Designing a nanobody against the urease accessory protein UreE

The target was UreE from Helicobacter acinonychis: MIIERLTGNLRDLNPLDFKVDYVDLEWFETRKKIARFKTRQGKDIAIRLKDAPKLGLSQGDILFKEEKEIIAINILDSEVIHIQAKSVAEVAKICYEIGNRHATLYYGESQFEFKTPFEKPTLALLEKLGVQNRVLSSKLDSKERLTVSMPHNEPNFKVSLASDFKVVMK

The starting binder was a 118-residue nanobody: EVQLVESGGGLVQPGGSLRLSCAASGFILSKEIMSWVRQAPGKGLEWIGRIETSGSTTYNPSLQSLVTISRDNSKNTLYLQMNSLRAEDTATYYCARIHKDTYALDYWGQGTTVTVSS

Predicted structure:
């Protein structure tokens, strides 16, 4: 089976009535546009995405949906550094230092919270900066990823982040 | 131990308003995706909407104009505001927690009954 486009996300469905089979991905596998996968149920799936998400495949993205059967993306938990900044100045420092090292940075659940894949040099940097952090197993969901080279038509973080900003800015 | 306890149901006249509460214990409500579901007598379950950890809400399109989901993090309590109630809104209303990865409902309250009647 060859999948050429996503057909939605599990978060947008009525949560009551679906059987879901999953393709499990590492966070660093989510940006592939052409790939072969095996689902948890053993189905062979190929993707050749014409309009692939710029940030990569996200948690709950639907590869296939017919009737009540769904194949969706699950992003596996990994070792993650959770970072809590205390000020705008700290946010700026964290983003600059992480960006300078070409590490991937993600928004966290709360204001001034970020996530980055665990690497010893990154942890050492955060400790040197005196930035509050902790390492735990968690999910790096592509929709939360900070972009480095956004197209000019993006003021804008991705649409989901813009929705969060709209709530805050009202 | 996770518990969800709904309250605020009762008899309401058509056109009236009602606010349901859901007290959560055993977890931090603002760190979870929370939802409301209802079941009219003799009918199946109907999803009402959810509130994300960010506070953003999403609703069943057929109910969107009638309901508002909110929360009070200091009281660890979820709310459902219902306006312009009709006889067809007579149901048992449940709060539930949505699994963050699967978006399936994994914990449910016991429900509170709303009757809309003259």
């Amino acid at each position: 089976m060859i999948i050429e486009r996503l057909t939605g996300n599990l978060r947008d469905l009525n949560p009551l009535d679906f059987k879901v089979d999953y393709v499990d991905l590492e966070w660093f596998e989510t940006r592939k546009k052409i790939a072969r996968f095996k689902t948890r149920q053993g189905k062979d799936i190929a993707i050749r995405l014409k309009d692939a998400p710029k940030l990569g495949l996200s948690q709950g993205d639907i590869l296939f949906k017919e009737e009540k059967e769904i194949i969706a993306i699950n992003i596996l938990d990994s070792e993650v550094i959770h970072i809590q900044a205390k000020s705008v100045a700290e946010v700026a420092k964290i983003c600059y230092e992480i960006g300078n090292r070409h590490a991937t940075l993600y928004y966290g659940e709360s204001q001034f919270e970020f996530k980055t894949p665990f690497e010893k040099p990154t942890l050492a940097l955060l400790e040197k900066l005196g930035v509050q952090n902790r390492v735990l197993s968690s999910k790096l969901d592509s929709k939360e990823r900070l972009t480095v080279s956004m197209p000019h038509n993006e003021p804008n973080f991705k649409v989901s982040l813009a929705s969060d900003f709209k709530v805050v800015m009202k | 131990e996770v518990q969800l306890v709904e309250s605020g149901g009762g008899l309401v006249q058509p056109g009236g308003s009602l606010r349901l509460s859901c007290a959560a214990s055993g977890f931090i409500l603002s760190k979870e995706i929370m939802s409301w579901v209802r079941q009219a007598p003799g009918k199946g379950l109907e999803w009402i909407g959810r509130i994300e950890t960010s506070g953003s809400t999403t609703y069943n399109p057929s109910l969107q104009s009638l309901v508002t989901i909110s929360r009070d993090n200091s009281k660890n309590t979820l709310y459902l505001q219902m306006n312009s109630l009709r006889a067809e809104d007579t149901a048992t209303y449940y709060c539930a927690r949505i699994h963050k990865d699967t978006y399936a409902l994994d914990y449910w309250g016991q429900g509170t009954t709303v009757t809309v009647s003259s």

The site centred on target residues L10 to L16, a short helix and the following loop, with Q59 and K139 nearby. Binder framework residues L45, W47 and W108, with L105 of CDR3, covered the target's N14 to L16, while binder R50, E52 and Y103 gathered around target R11. Numbering is sequential along each chain, not by an antibody scheme. All structures and binding outcomes were estimated computationally, and none was measured. Each trial was compared with the best design so far, called the reference.

Trial 1 tested S56I/D101V. In CDR2, S56 had no regular partner; in CDR3, D101 made a backbone hydrogen bond to target Q59 and a salt bridge to target K139. Carrying these changes, the binder was probably far weaker than the starting reference. It could not be placed reliably, leaving the cause open.

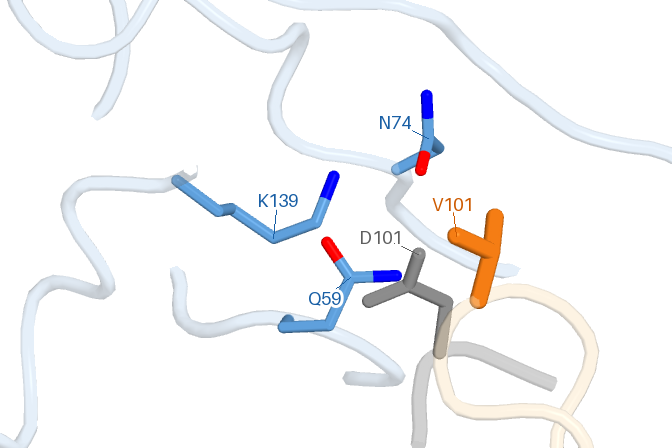
D101V beside target Q59, N74 and K139, with the old side chain gray, the new one orange and target residues blue. Here and below, any dashes link polar atoms that lie close in one sampled model; only those that persist from model to model count as bonds in the text.

Trial 2, T53Y/D101E, changed the same aspartate and a CDR2 threonine without lasting contacts. Following these changes, the binder was predicted to bind far more weakly. No dependable pose emerged, so keeping the negative charge was not enough in this pairing.

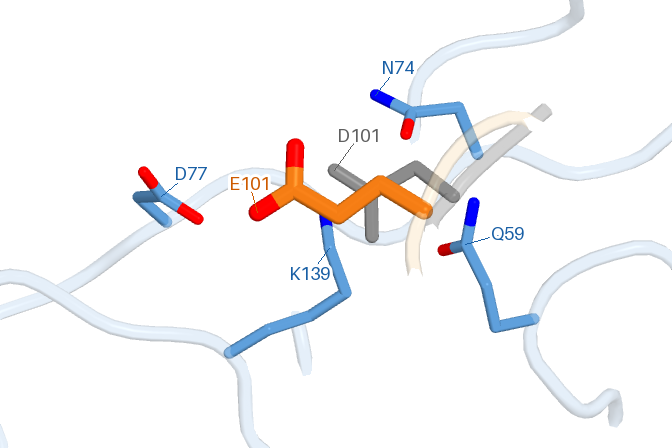
D101E near target Q59, N74, D77 and K139.

Trial 3 was E52Y/H99D. In CDR2, E52 had formed a salt bridge with target R11, while H99 in CDR3 had no steady partner. The modelled complex showed improved binding, and this design became the reference. Y52 lay against target R11 and hydrogen-bonded to its backbone and to target D12. Binder R50 gained a bond to target L13's backbone and no longer crowded R11's like charge; D99 stayed unengaged. The richer hydrogen bonding plausibly helped, though neither change was tested alone.

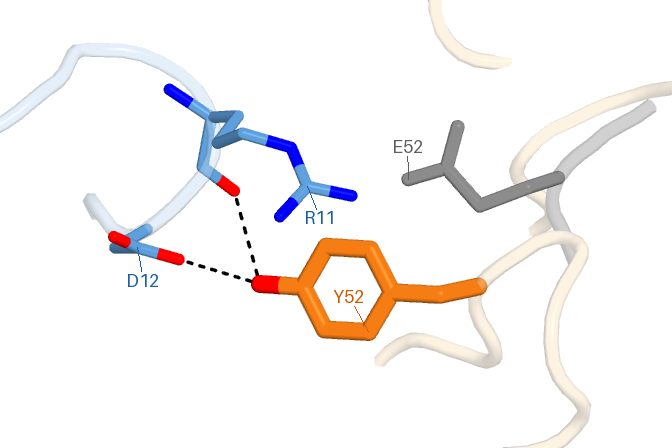
E52Y beside target R11 and D12.

Trial 4, I98H/A104Q, replaced two CDR3 residues lacking steady contacts. The pair was a large predicted upgrade and was carried forward. H98 rested on target P15, while Q104 lay against target F18 and hydrogen-bonded to its backbone, although binder L105 lost target L16. Recruiting two idle positions probably outweighed that loss.

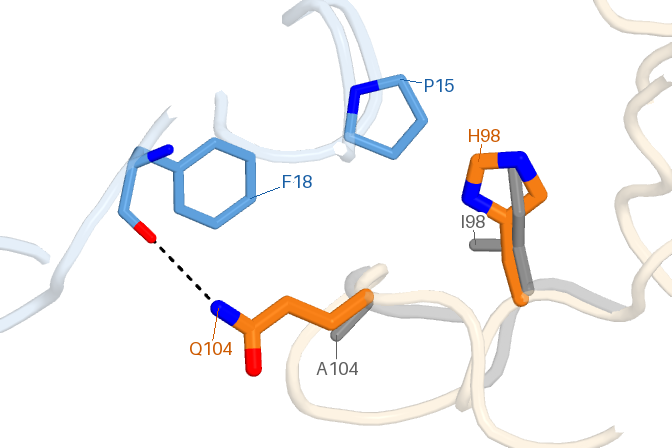
I98H/A104Q with target P15 and F18.

Trial 5 made I33Q/S35I in CDR1, where the old residues had only grazed target R11 and P15, respectively. With this pair, the binder was probably much weaker than the reference. Q33 bonded to R11's backbone and I35 packed against P15, but binder W47 lost target P15 and L16, and binder R50 lost its bond to target D12. The new contacts may have displaced more valuable ones.

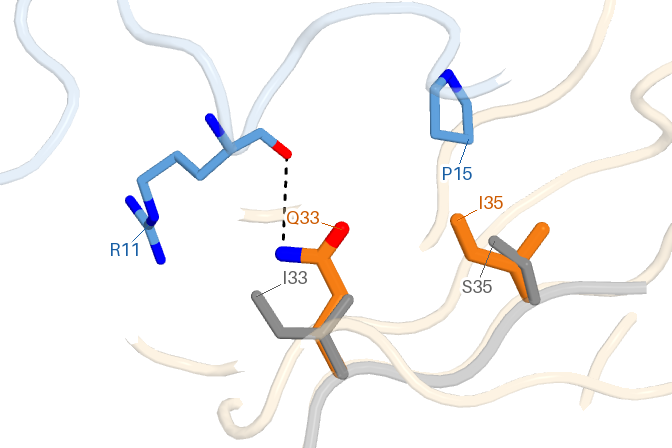
I33Q/S35I with target R11 and P15.

Trial 6 was D101N/Y103F. D101 still held target Q59 and K139, and Y103 lay against target L10, R11 and Q59. Afterwards the binder was expected to bind about as strongly as before, and the reference stayed. F103 kept the packing, and N101 kept the backbone bond without the salt bridge. Both that charge and the tyrosine hydroxyl therefore seemed dispensable.

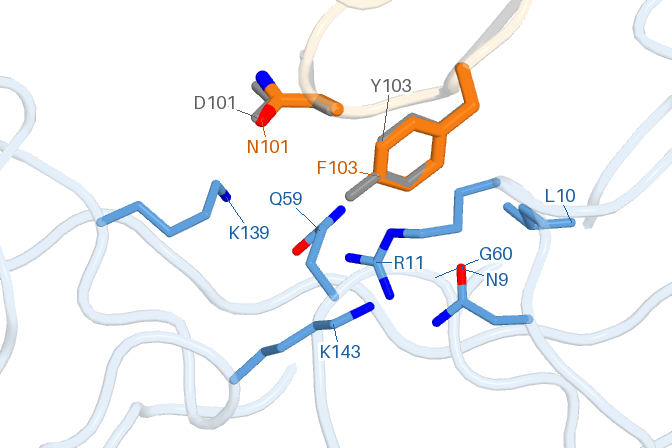
D101N/Y103F among target L10, R11, Q59 and K139.

Trial 7, Y52R/Y103D, replaced both tyrosines touching target R11. The computed complex showed severely impaired binding. The binder shifted, with D103 against target V20 and R52 close to the like charge of target R11, and binder R50 lost its bonds to the R11 and D12 backbone. Repulsion and lost aromatic packing may both have contributed.

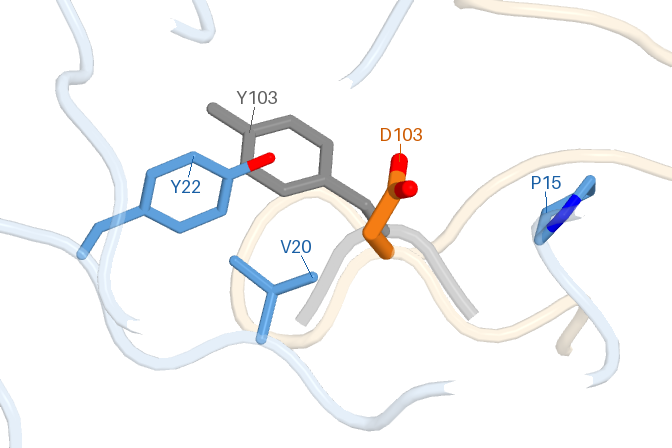
Y103D near target P15, V20 and Y22, with the old binder overlaid on the new pose.

Trial 8 tested R50Y/Y103Q. R50 had hydrogen-bonded to the backbone of target R11, D12 and L13, and Y103 had covered target L10, R11 and Q59. The pair amounted to a major predicted downgrade. No trustworthy pose was found, perhaps because tyrosine cannot donate to several backbone carbonyls as arginine can, or because position 103 lost its ring.

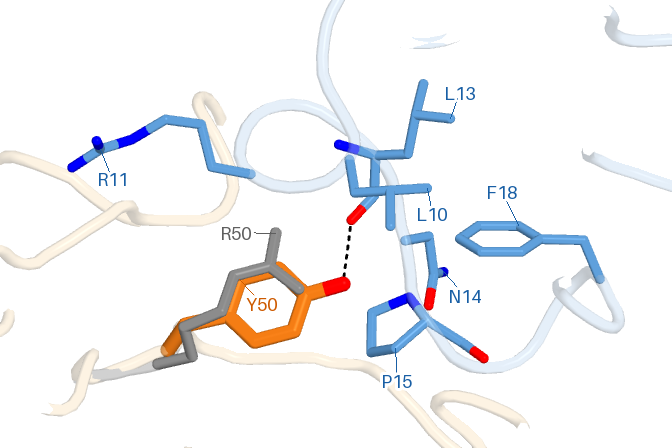
R50Y near target R11, L13 and P15, with the old binder overlaid on the new pose.

Trial 9 was L29I/H98E. L29 in CDR1 had no regular contact, while H98 rested on target P15. Carrying both changes, the binder was probably weaker than the reference. I29 remained unengaged, E98 only brushed P15, and binder R50 and Y52 lost their hydrogen bonds to target D12. A carboxylate likely suited proline's nonpolar ring less well than histidine did.

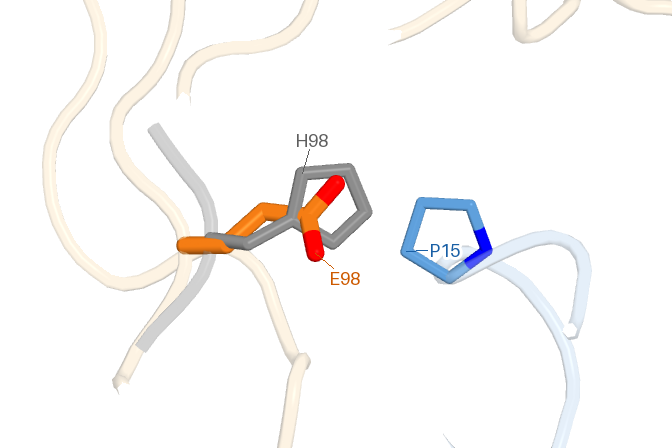
H98E beside target P15.

Trial 10, Y52E/Y103F, restored the original glutamate where Y52 had bonded to target R11 and D12, and trimmed the hydroxyl from Y103. The binder was then predicted to bind far more weakly. E52 regained its salt bridge and F103 kept its packing, but binder R50 lost target D12 and binder W47 lost target N14. Since trial 6 had tolerated F103, losing Y52 was the likelier cause.

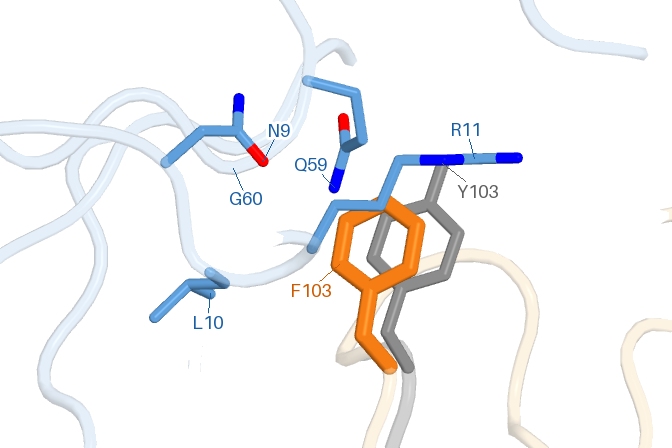
Y103F near target L10, R11 and Q59, with the old binder overlaid on the new pose.

Trial 11, R50N/T102I, changed the backbone-binding arginine and a CDR3 threonine that skimmed target L10, F18 and Y22. Predicted binding in the complex was greatly impaired. The pose was uncertain, but asparagine may have been too short to replace arginine's hydrogen bonds.

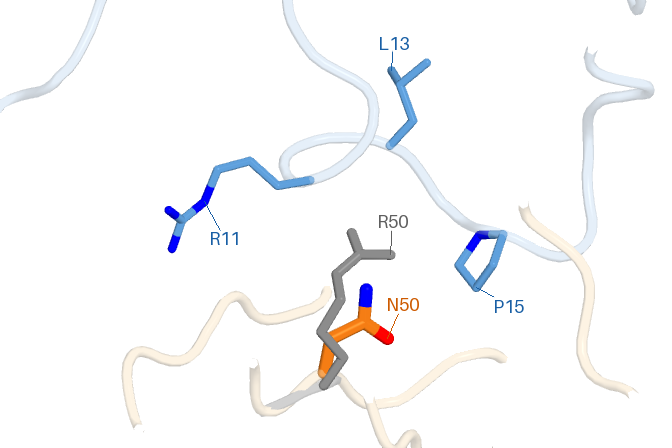
R50N near target R11, L13 and P15, with the old binder overlaid on the new pose.

Trial 12, Y52Q/Y103Q, exchanged both tyrosines around target R11 for glutamine. This was computed to be a steep downgrade. No reliable placement resulted, suggesting that flexible amides could not substitute for the pair of broad rings.

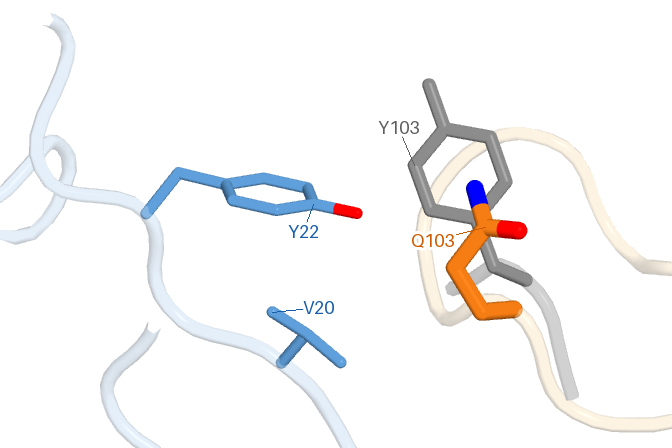
Y103Q near target V20 and Y22, with the old binder overlaid on the new pose.

Trial 13, H98A/Q104Y, altered the residues holding target P15 and F18. So changed, the binder was probably far weaker than the reference. Its contacts could not be assigned; alanine may have been too small, tyrosine too bulky, or both.

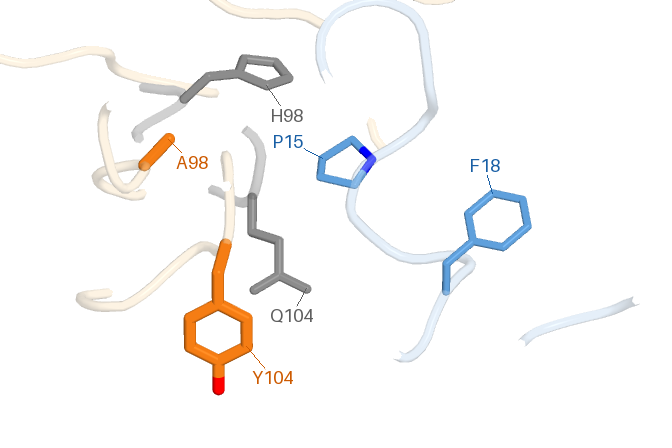
H98A/Q104Y with target P15 and F18.

Trial 14 was K31N/Q104W. K31 in CDR1 had lightly touched target E109 and S110, and Q104 had bonded to target F18's backbone. Following these changes, the binder was expected to bind much more weakly. It had no convincing pose, possibly because a large rigid ring could not reproduce glutamine's fit.

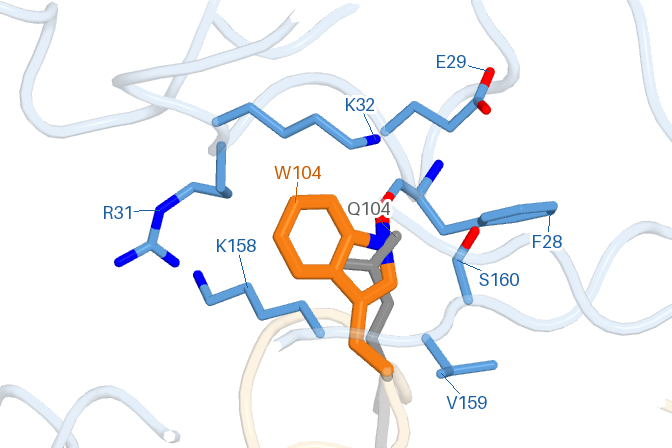
Q104W near target F28, E29, R31 and K32, with the old binder overlaid on the new pose.

Trial 15, Y103R/Q104A, replaced the ring on target L10, R11 and Q59 and the amide on target F18. The modelled complex showed badly impaired binding. Its geometry was unresolved, though a positive charge near R11 and a shortened side chain at F18 were both plausible liabilities.

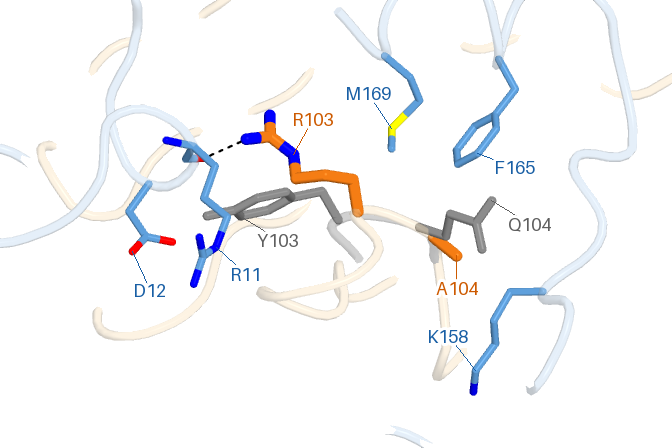
Y103R/Q104A near target R11, D12 and F165, with the old binder overlaid on the new pose.

Trial 16 tested R50E/L105M. R50 had gripped the target backbone from R11 to L13, and L105 had touched target P15. The prediction was a large downgrade. No pose was credible. Glutamate cannot donate hydrogen bonds to carbonyls, a likely problem, though the methionine's share was unknown.

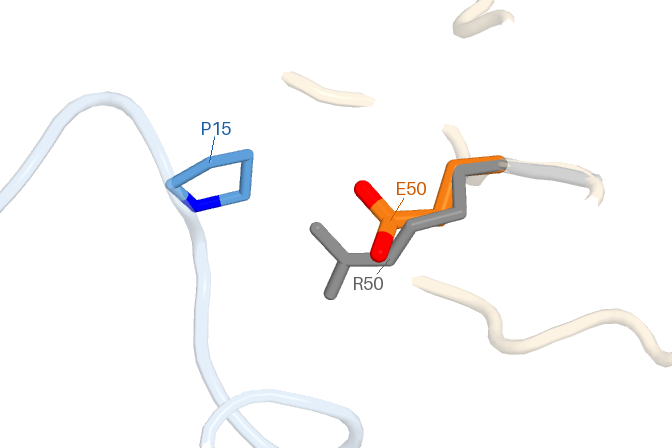
R50E near target P15, with the old binder overlaid on the new pose.

Trial 17 was I33M/K100R. I33 had grazed target R11, and K100 in CDR3 formed a salt bridge with target E109. Carrying this pair, the binder was probably slightly stronger, and it became the reference. R100 kept the bridge, while M33 packed against R11. Methionine's longer reach may explain the small gain, but the changes were not separated.

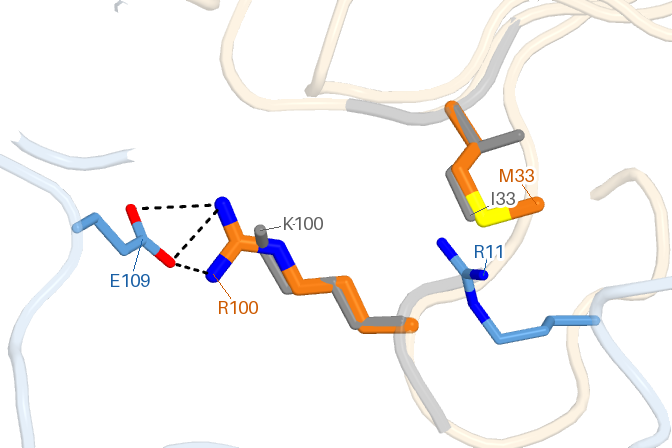
I33M/K100R with target R11 and E109, with the old binder overlaid on the new pose.

Trial 18 made K31N/M33D. K31 now hydrogen-bonded to target S110, and M33 lay against target R11. The binder was predicted to bind about as strongly as before, so the reference stayed. N31 touched target E109, D33 formed a salt bridge with R11, and binder T53 also bonded to R11. Binder E32 approached E109's like charge, however, so gains and losses may have cancelled.

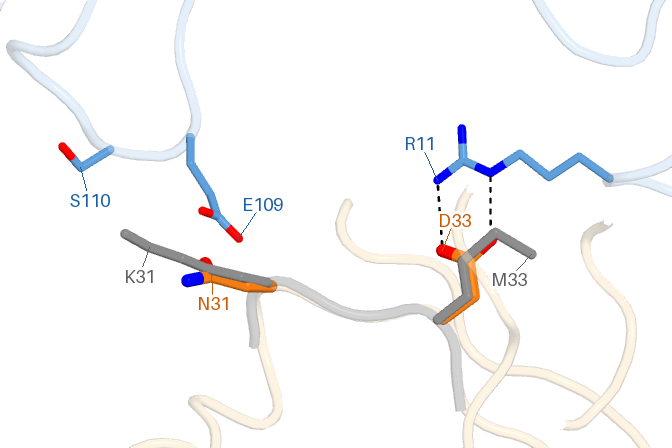
K31N/M33D with target R11, E109 and S110.

Trial 19 was Y52D/T102V. Y52 had packed against target R11 and bonded to target D12, while T102 skimmed target L10, F18 and Y22. The computed complex showed strongly impaired binding. V102 settled against Y22, but D52 held nothing steadily, and binder K31, Y103 and Q104 each lost a contact. Removing Y52 was again a plausible cause, though not an isolated one.

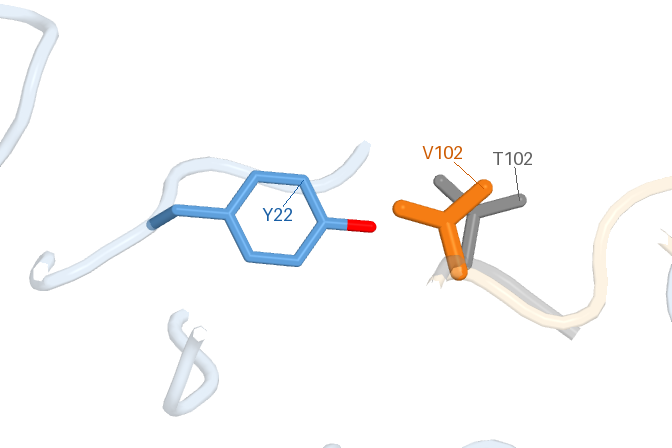
T102V beside target Y22.

The best design, from trial 17, carried I33M/E52Y/H99D/I98H/K100R/A104Q and was predicted to bind far better than the start: EVQLVESGGGLVQPGGSLRLSCAASGFILSKEMMSWVRQAPGKGLEWIGRIYTSGSTTYNPSLQSLVTISRDNSKNTLYLQMNSLRAEDTATYYCARHDRDTYQLDYWGQGTTVTVSS

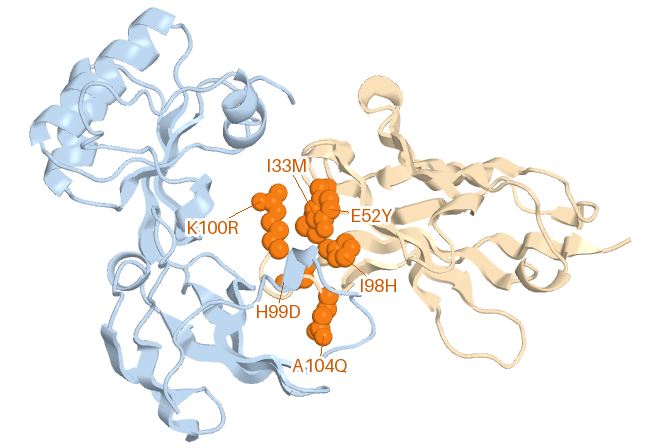
The final complex, with the target pale blue, the binder pale orange and side chains differing from the start as orange spheres.

Overall, the predictions favored a binder that hydrogen-bonded to the target's exposed backbone and packed around its R11 and P15. On the binder, that meant arginine at 50 for the backbone of target R11 to L13, tyrosine at 52 for target R11 and D12, and tyrosine or phenylalanine at 103 for target L10, R11 and Q59. Histidine at 98 and glutamine at 104 together suited target P15 and F18, while binder L45, W47 and L105 covered the nonpolar patch at target P15 and L16. Lysine or arginine at 100 paired with target E109.

Binder positions 31 and 33 allowed some variation, and 101 accepted asparagine. With the caution that all changes came in pairs, the predictions disfavored replacing R50, removing the rings at 52, 98 or 103, putting bulky aromatics at 104, and adding contacts at the expense of those made by binder W47 and R50.